Side-chain substitutions in a minibinder against angiotensin-converting enzyme 2

The starting design is a 94-residue minibinder that lays two helices against a mostly helical site on its target, a Pentapetalae sequence annotated as angiotensin-converting enzyme 2 and possibly a single domain. Every structure here, and every gain, loss or unchanged result, is computed rather than measured.

Target sequence: MGESSTSYIRMVQRLIEECIIFKMSKEECMEALSNHANIQPIITSTVWKELEKENKEFFEAYAKSREERGSELETRQGIQKLLLDSFKKDTATSDAYCDNN

Starting design: DESLAEAFIRFFRAVVRENLSLGKEGAKEVLRLMKEQIISFVKFLFALEIERNPEDEEEIRKGMEKQIAKIEAEYAELLEEIEEYHEEEEEEEQ

Computed backbone of the complex, before any changes:
Amino acid sequence: MGESSTSYIRMVQRLIEECIIFKMSKEECMEALSNHANIQPIITSTVWKELEKENKEFFEAYAKSREERGSELETRQGIQKLLLDSFKKDTATSDAYCDNN
Amino acid sequence: DESLAEAFIRFFRAVVRENLSLGKEGAKEVLRLMKEQIISFVKFLFALEIERNPEDEEEIRKGMEKQIAKIEAEYAELLEEIEEYHEEEEEEEQ
């Protein structure tokens, strides 16, 4: 099984990070990746849920900002910073993506 | 941090490794389809960025073309690796 499946999941995670920078919801991300990268929505949903488990505070703030729209500018800048901090540790290994990153 | 091209390169290499057992043409076909899909997604994201920042359109396009060029270059390199790997097995089969 192995390497290709793991690399695929990491690529999906990287694509989700890009969608979040564009402020897409989980559903919008599932649709965009399905339409433009031919990724099954169930895979995107699964990876999104794993990211939520590893980054609870970030995703709670992100979901709230999309629903409320009350502090969208401040939340956008905060989301980008949290993404950088949560998805890569310290910038020392900027491209390693195990569940520890 | 890491560019989209670098993330795709890592994925491309894993695809080549796993699909060598499909034979040379199968591995190439899988790789080609994935490259086309990833480039489509890159173009989609850059189109969104241009729509949101029309004053920066030229700079955004240059960034997009740079990422696409990296993806194409790595794809071409991986195609050559597939050719070399299977070429040795075919010659031994006499």

On the binder's first helix, L4, A7, F8 and F11 cover a strip of the target running from S7 to E18, while A14, R17 and the binder's own E18 meet target E3 and S4. On the second helix, F41 rests among target L15, C19, L33 and H36, and F44 lies against target M24, A32 and H36. Binder L45, L48, E49 and R52 gather around target F22. This design is the first template, meaning the best design so far, on which new substitutions are made.

E2R+F11Q makes the design less likely to bind, by the model. In the template, the backbone of binder E2 hydrogen-bonds to target R14, and F11 lies against target S7, Y8 and M11. The variant cannot be placed reliably, so its contacts are unknown. Losing an aromatic ring on a largely nonpolar patch is a plausible cause, though a new positive charge near target R14 could also matter.

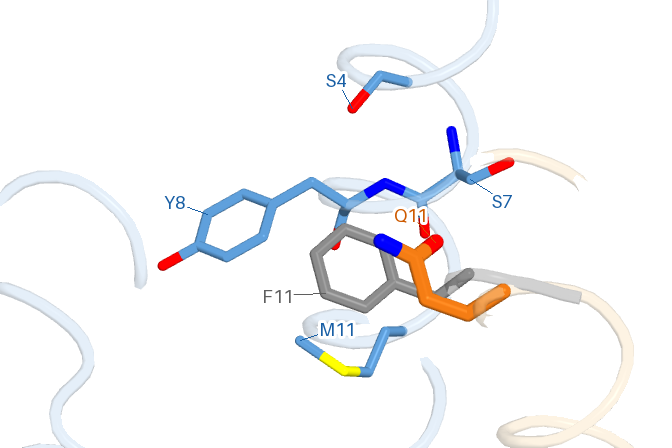
F11Q beside target S4, S7, Y8 and M11, with the old side chain in gray, the new one in orange and target residues in blue. These views use one predicted model apiece and draw its polar contacts as dashes; only those that persist from model to model count as bonds in the text.

With F11Y+A14D+E49K, the model finds binding more likely. Y11 keeps the ring's contacts and also reaches target S4. D14 adds a hydrogen bond to target S7, despite sitting near the like charge of target E3, and K49 touches target F22 as the glutamate did. The extra contacts on the first helix may explain the gain, but no substitution is isolated. All three enter the template.

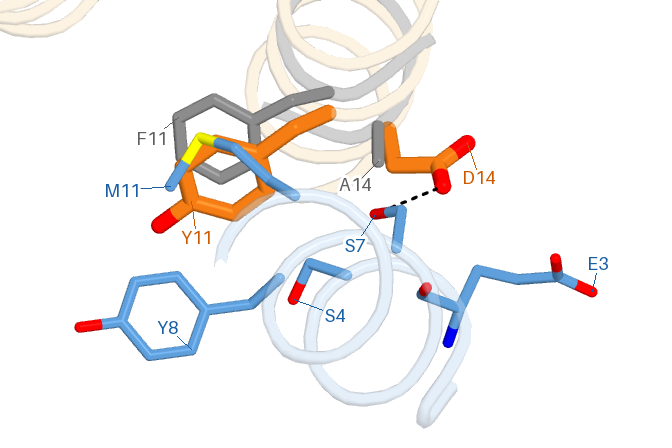
F11Y and A14D with target E3, S4, S7, Y8 and M11, the old binder overlaid on the new pose.

R52K leaves the predicted likelihood of binding about the same. Arginine hydrogen-bonds to the backbone of target F22, whereas the shorter lysine only grazes that residue. The bond apparently contributes little, and the template keeps R52.

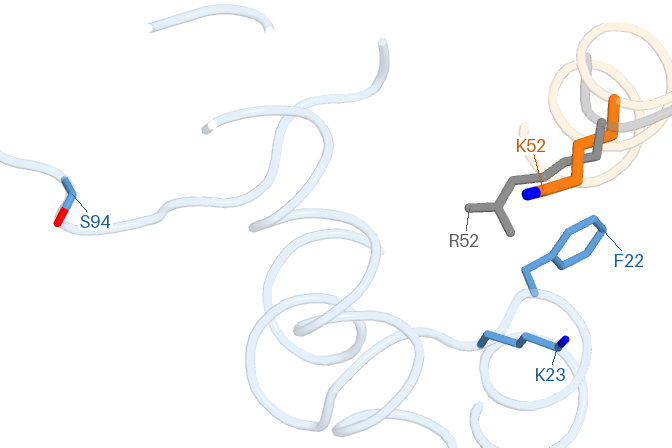
R52K with target F22, K23 and S94.

The design carrying S3Q+F41N+N53I is far less likely to bind, by the model, and has no dependable placement. Binder S3 and N53 are loop residues with little or no target contact, but F41 sits against target L15, L33, H36 and A37. Suspicion therefore falls on F41N, which would put a small polar amide on a mostly hydrophobic surface.

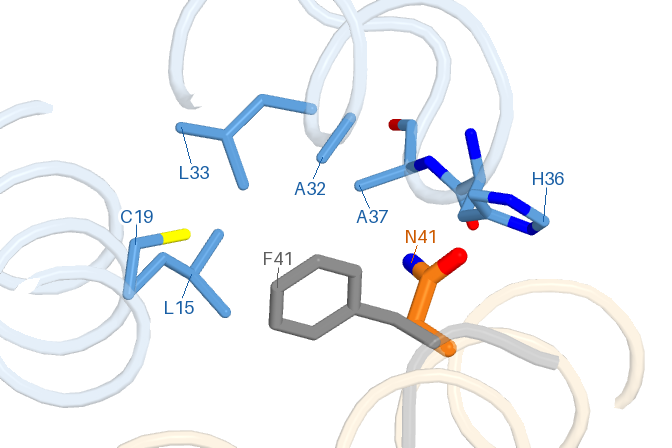
F41N with target L15, C19, A32, L33, H36 and A37, the variant overlaid on the template's pose.

E18S+K49L lowers the modelled chance of binding. Binder E18 hydrogen-bonds to target S4 and to the backbone of E3 and S4, while K49 lies beside target F22. A carboxylate suits the exposed backbone amides at the start of a helix, and serine may lack the reach and charge to replace it. The variant's pose is uncertain, however, and K49L may share the blame.

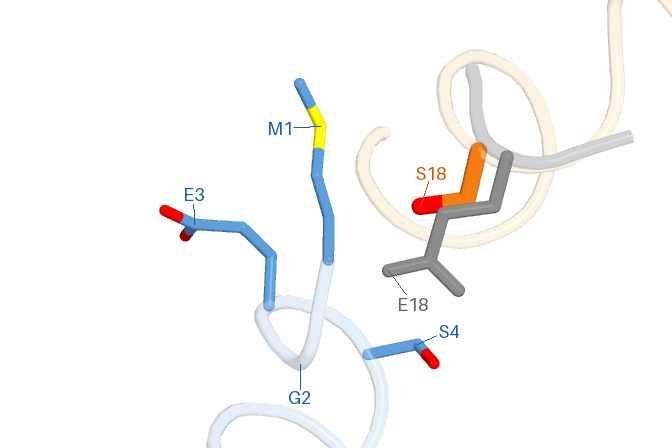
E18S with target M1, G2, E3 and S4, the variant overlaid on the template's pose.

F44W gives a design that is more likely to bind, by the model. Tryptophan meets the same target residues as phenylalanine, M24, A32 and H36, so its larger ring probably covers that surface more fully. Elsewhere, binder Q37 gains contact with target A37, and L4 loses target L15. As the only substitution, F44W earns the credit and joins the template.

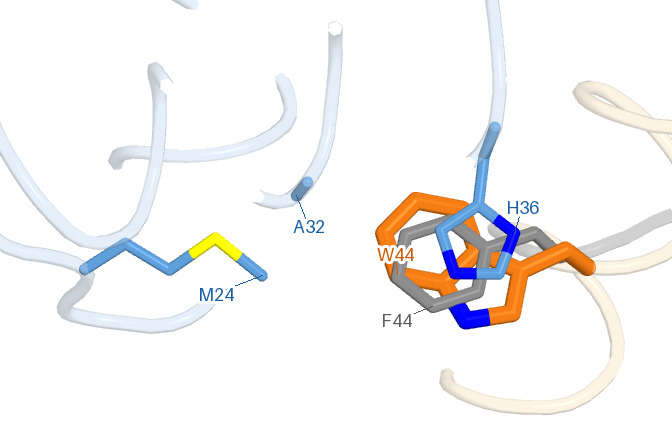
F44W with target M24, A32 and H36.

For R10H+D14N+E18Q, predicted binding becomes less likely. H10 still touches target S7, and N14 still hydrogen-bonds to it, while the like-charge pairings with target R10 and E3 disappear. Yet N14 loses contact with target E3, and Q18, though bonded to target S4, gives up the backbone bonds to E3 and S4. Those interactions may be worth more than the relief of repulsion.

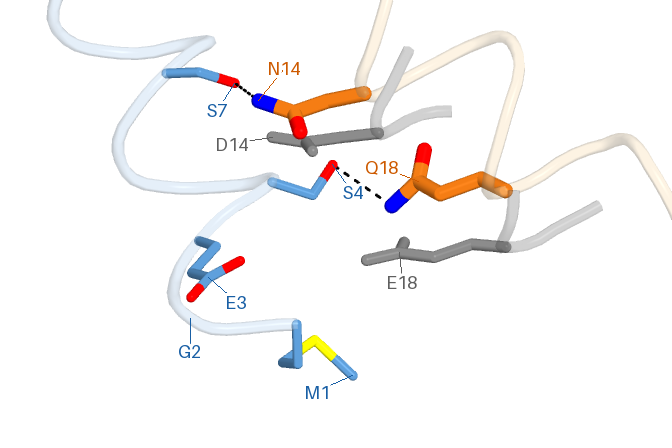
D14N and E18Q with target M1, G2, E3, S4 and S7.

The model rates L45H as less likely to bind than the template. Histidine keeps the leucine's contacts with target E18 and F22 and adds a hydrogen bond to that glutamate, so the contacts alone do not explain the decline. One possibility is that the bond fails to repay the cost of removing water from a polar ring.

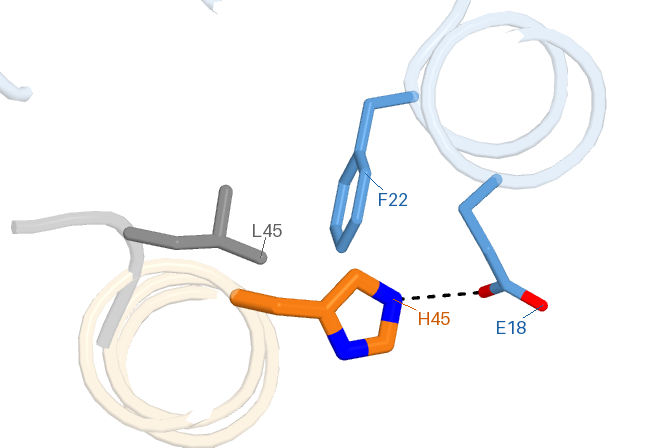
L45H with target E18 and F22.

W44Y reduces the computed likelihood of binding. Tyrosine still meets target M24, A32 and H36, but the binder shifts, with E2 forming a salt bridge to target R10 and L4 regaining target L15. These additions evidently do not compensate. Both phenylalanine and tyrosine trail tryptophan, which suggests that this patch prefers the broader double ring.

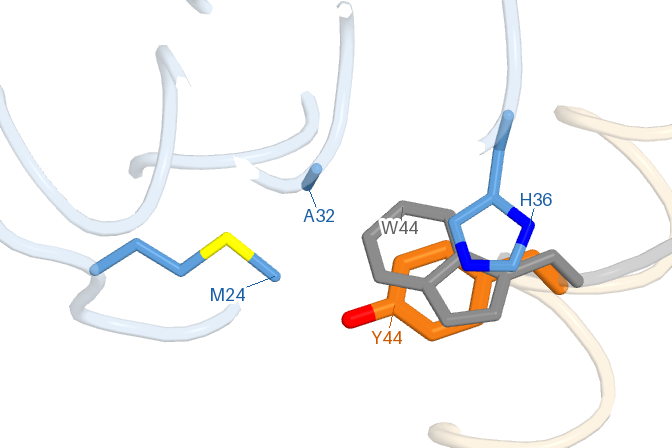
W44Y with target M24, A32 and H36, the old binder overlaid on the new pose.

After F8T+D14S, the design is less likely to bind, by the model. F8 lies against target M11 and L15, whereas the small T8 only brushes M11. S14 loses the hydrogen bond to target S7, and binder E18 loses its bond to the backbone of target S4. New contacts appear, including a salt bridge from binder R17 to target E3, but seem not to offset the losses along the first helix.

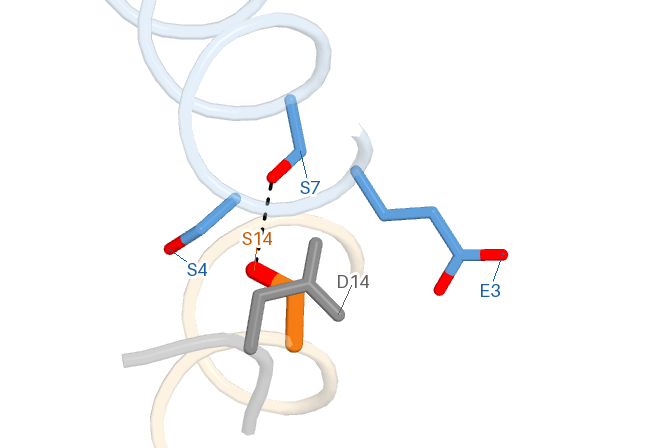
D14S with target E3, S4 and S7.

F8Q+D14N makes binding far less likely in the model, which finds no trustworthy pose. The pair removes the ring that covers target M11 and L15 and neutralizes the aspartate beside target S7. An earlier design with N14 keeps its pose and its bond to S7, so the polar glutamine at position 8 is the stronger suspect.

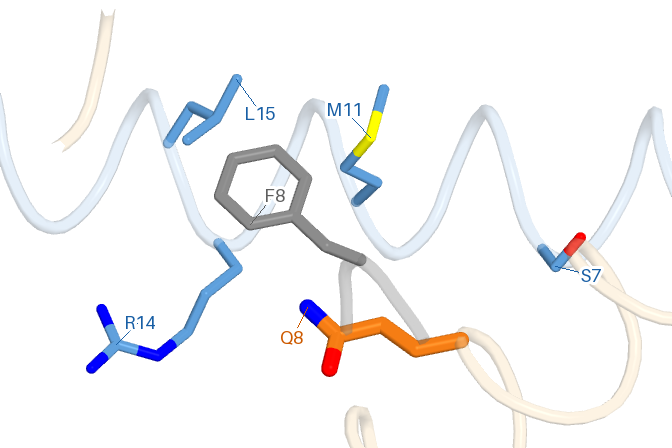
F8Q with target S7, M11, R14 and L15, the variant overlaid on the template's pose.

With D14V+W44H, the predicted chance of binding falls sharply, and the binder's position is unresolved. Valine cannot make the aspartate's side-chain hydrogen bond to target S7, and histidine offers target M24, A32 and H36 a smaller, more polar ring than tryptophan. Either change, or both, could be responsible.

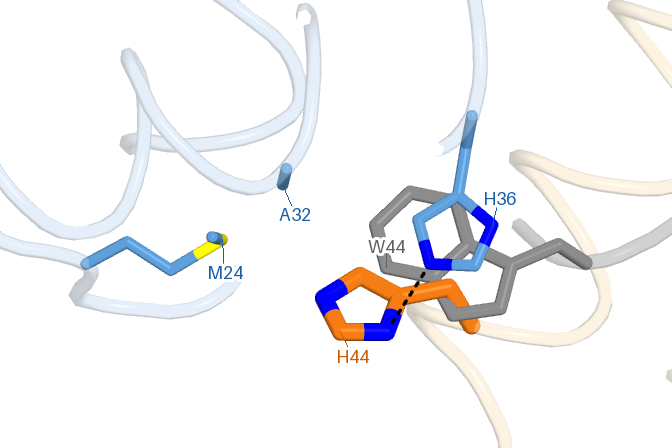
W44H with target M24, A32 and H36.

The D14S+F41N design is far less likely to bind, by the model, and yields no reliable contacts. Serine shortens the side chain that reaches target S7, and asparagine replaces the ring against target L15, L33, H36 and A37. Both designs with N41 fare very poorly, which suggests a need for nonpolar character there, although neither tests it alone.

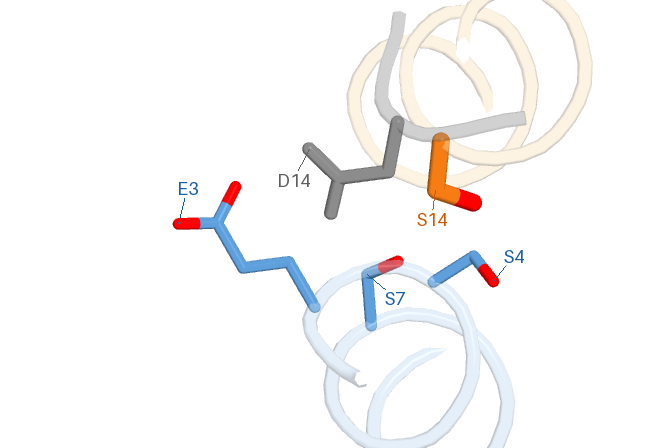
D14S with target E3, S4 and S7, the variant overlaid on the template's pose.

Q37W+F41I makes the design far more likely to bind, by the model. Where Q37 touches target A37 and N38, W37 reaches target M11 and hydrogen-bonds to the backbone of A37. I41 retains only target A37 from the phenylalanine's neighbors. Nearby packing adjusts: binder W44 trades target M24 for L33, L4 takes over target L15 from F8, and L45 leaves target F22.

Position 41 thus need not be aromatic, at least alongside W37. A compact hydrophobic residue may leave room for the tryptophan one helical turn away, though their contributions cannot be separated. Both pass into the template.

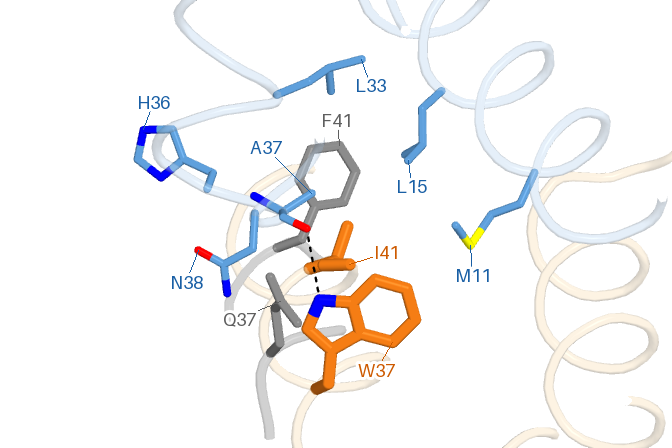
Q37W and F41I with target M11, L15, L33, H36, A37 and N38.

D1P+S21G raises the modelled likelihood of binding. Binder residue 1, in the opening loop, only skims target R14 before and after, and residue 21, in the first helix, has no consistent target contact in either form. The contacts do not explain this gain. The design becomes the template.

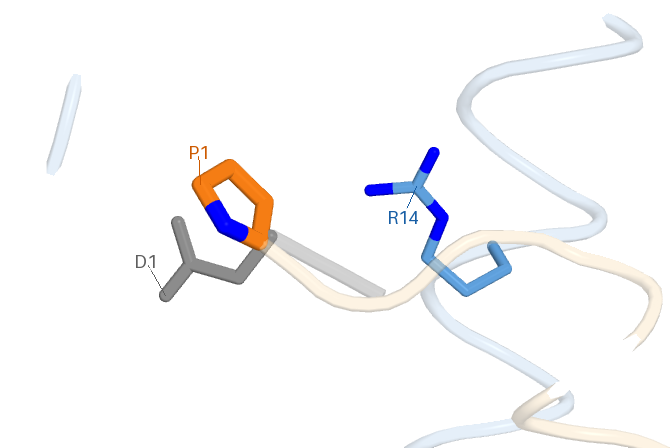
D1P with target R14, the old binder overlaid on the new pose.

A7T+E18D+L45M is less likely to bind, according to the model. T7 keeps the alanine's contacts with target M11 and R14. The shorter D18 holds target S4 but loses the backbone bond to E3. M45 adds target L15 and F22, yet binder L4 loses target L15 and E18, and binder R10 loses target S7. The methionine's wider reach may be outweighed by a looser fit of the first helix.

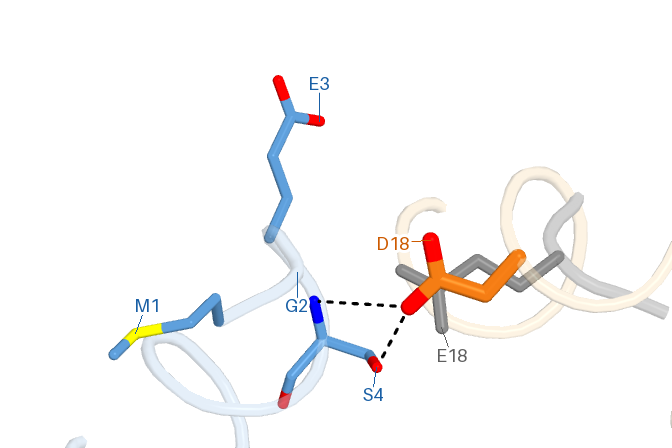
E18D with target M1, G2, E3 and S4.

With E2D+L48I+K49L, the model finds binding far less likely. D2 keeps the backbone hydrogen bond to target R14, and I48 and L49 both remain against target F22, so the contacts leave the large drop unexplained. K49L appears in two designs that decline, but always with other substitutions.

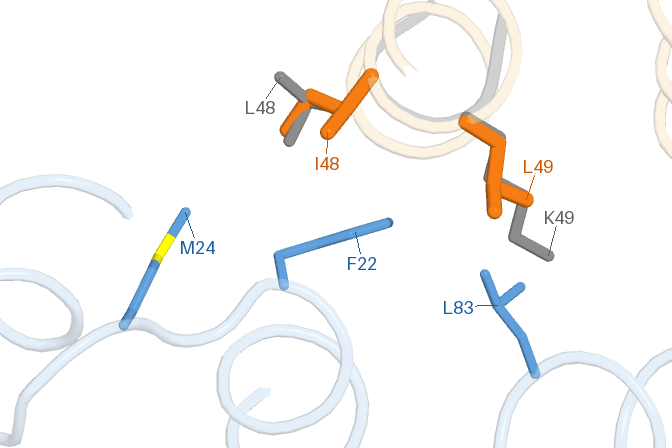
L48I and K49L with target F22, M24 and L83, the old binder overlaid on the new pose.

The best design overall is the template carrying D1P+F11Y+A14D+S21G+Q37W+F41I+F44W+E49K. By the model, it is far more likely to bind than the starting design, and its interface is predicted with confidence.

Final design: PESLAEAFIRYFRDVVRENLGLGKEGAKEVLRLMKEWIISIVKWLFALKIERNPEDEEEIRKGMEKQIAKIEAEYAELLEEIEEYHEEEEEEEQ

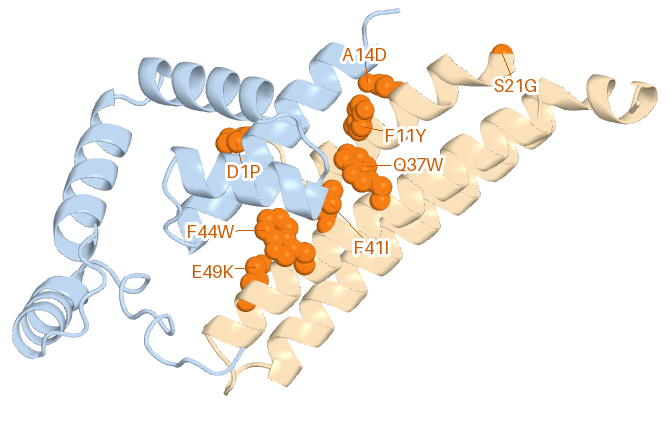
The whole final complex, with the target in pale blue, the binder in pale orange and side chains that differ from the start as orange spheres.

Against this target, the predictions favor a hydrophobic center with hydrogen bonds at its edge. On the binder's first helix, that means aromatic rings at positions 8 and 11 against target M11, aspartate at 14 to reach target S7, and glutamate at 18 to reach the backbone of target E3 and S4. On the second helix, it means tryptophan at 37 paired with isoleucine at 41, tryptophan at 44 against target A32, L33 and H36, and leucine rather than histidine at 45. Binder L48 and K49 flank target F22, and position 52 accepts arginine or lysine. The preferences at 44 and 45 are the best supported, because single substitutions establish them.

The predictions disfavor designs with small or polar nonaromatic residues at 8 and 11, asparagine at 41, smaller rings at 44, or a shortened or neutral side chain at 18. They also caution against judging a substitution by one interaction, since removing a like-charge pair or adding a hydrogen bond can accompany a lower predicted chance of binding.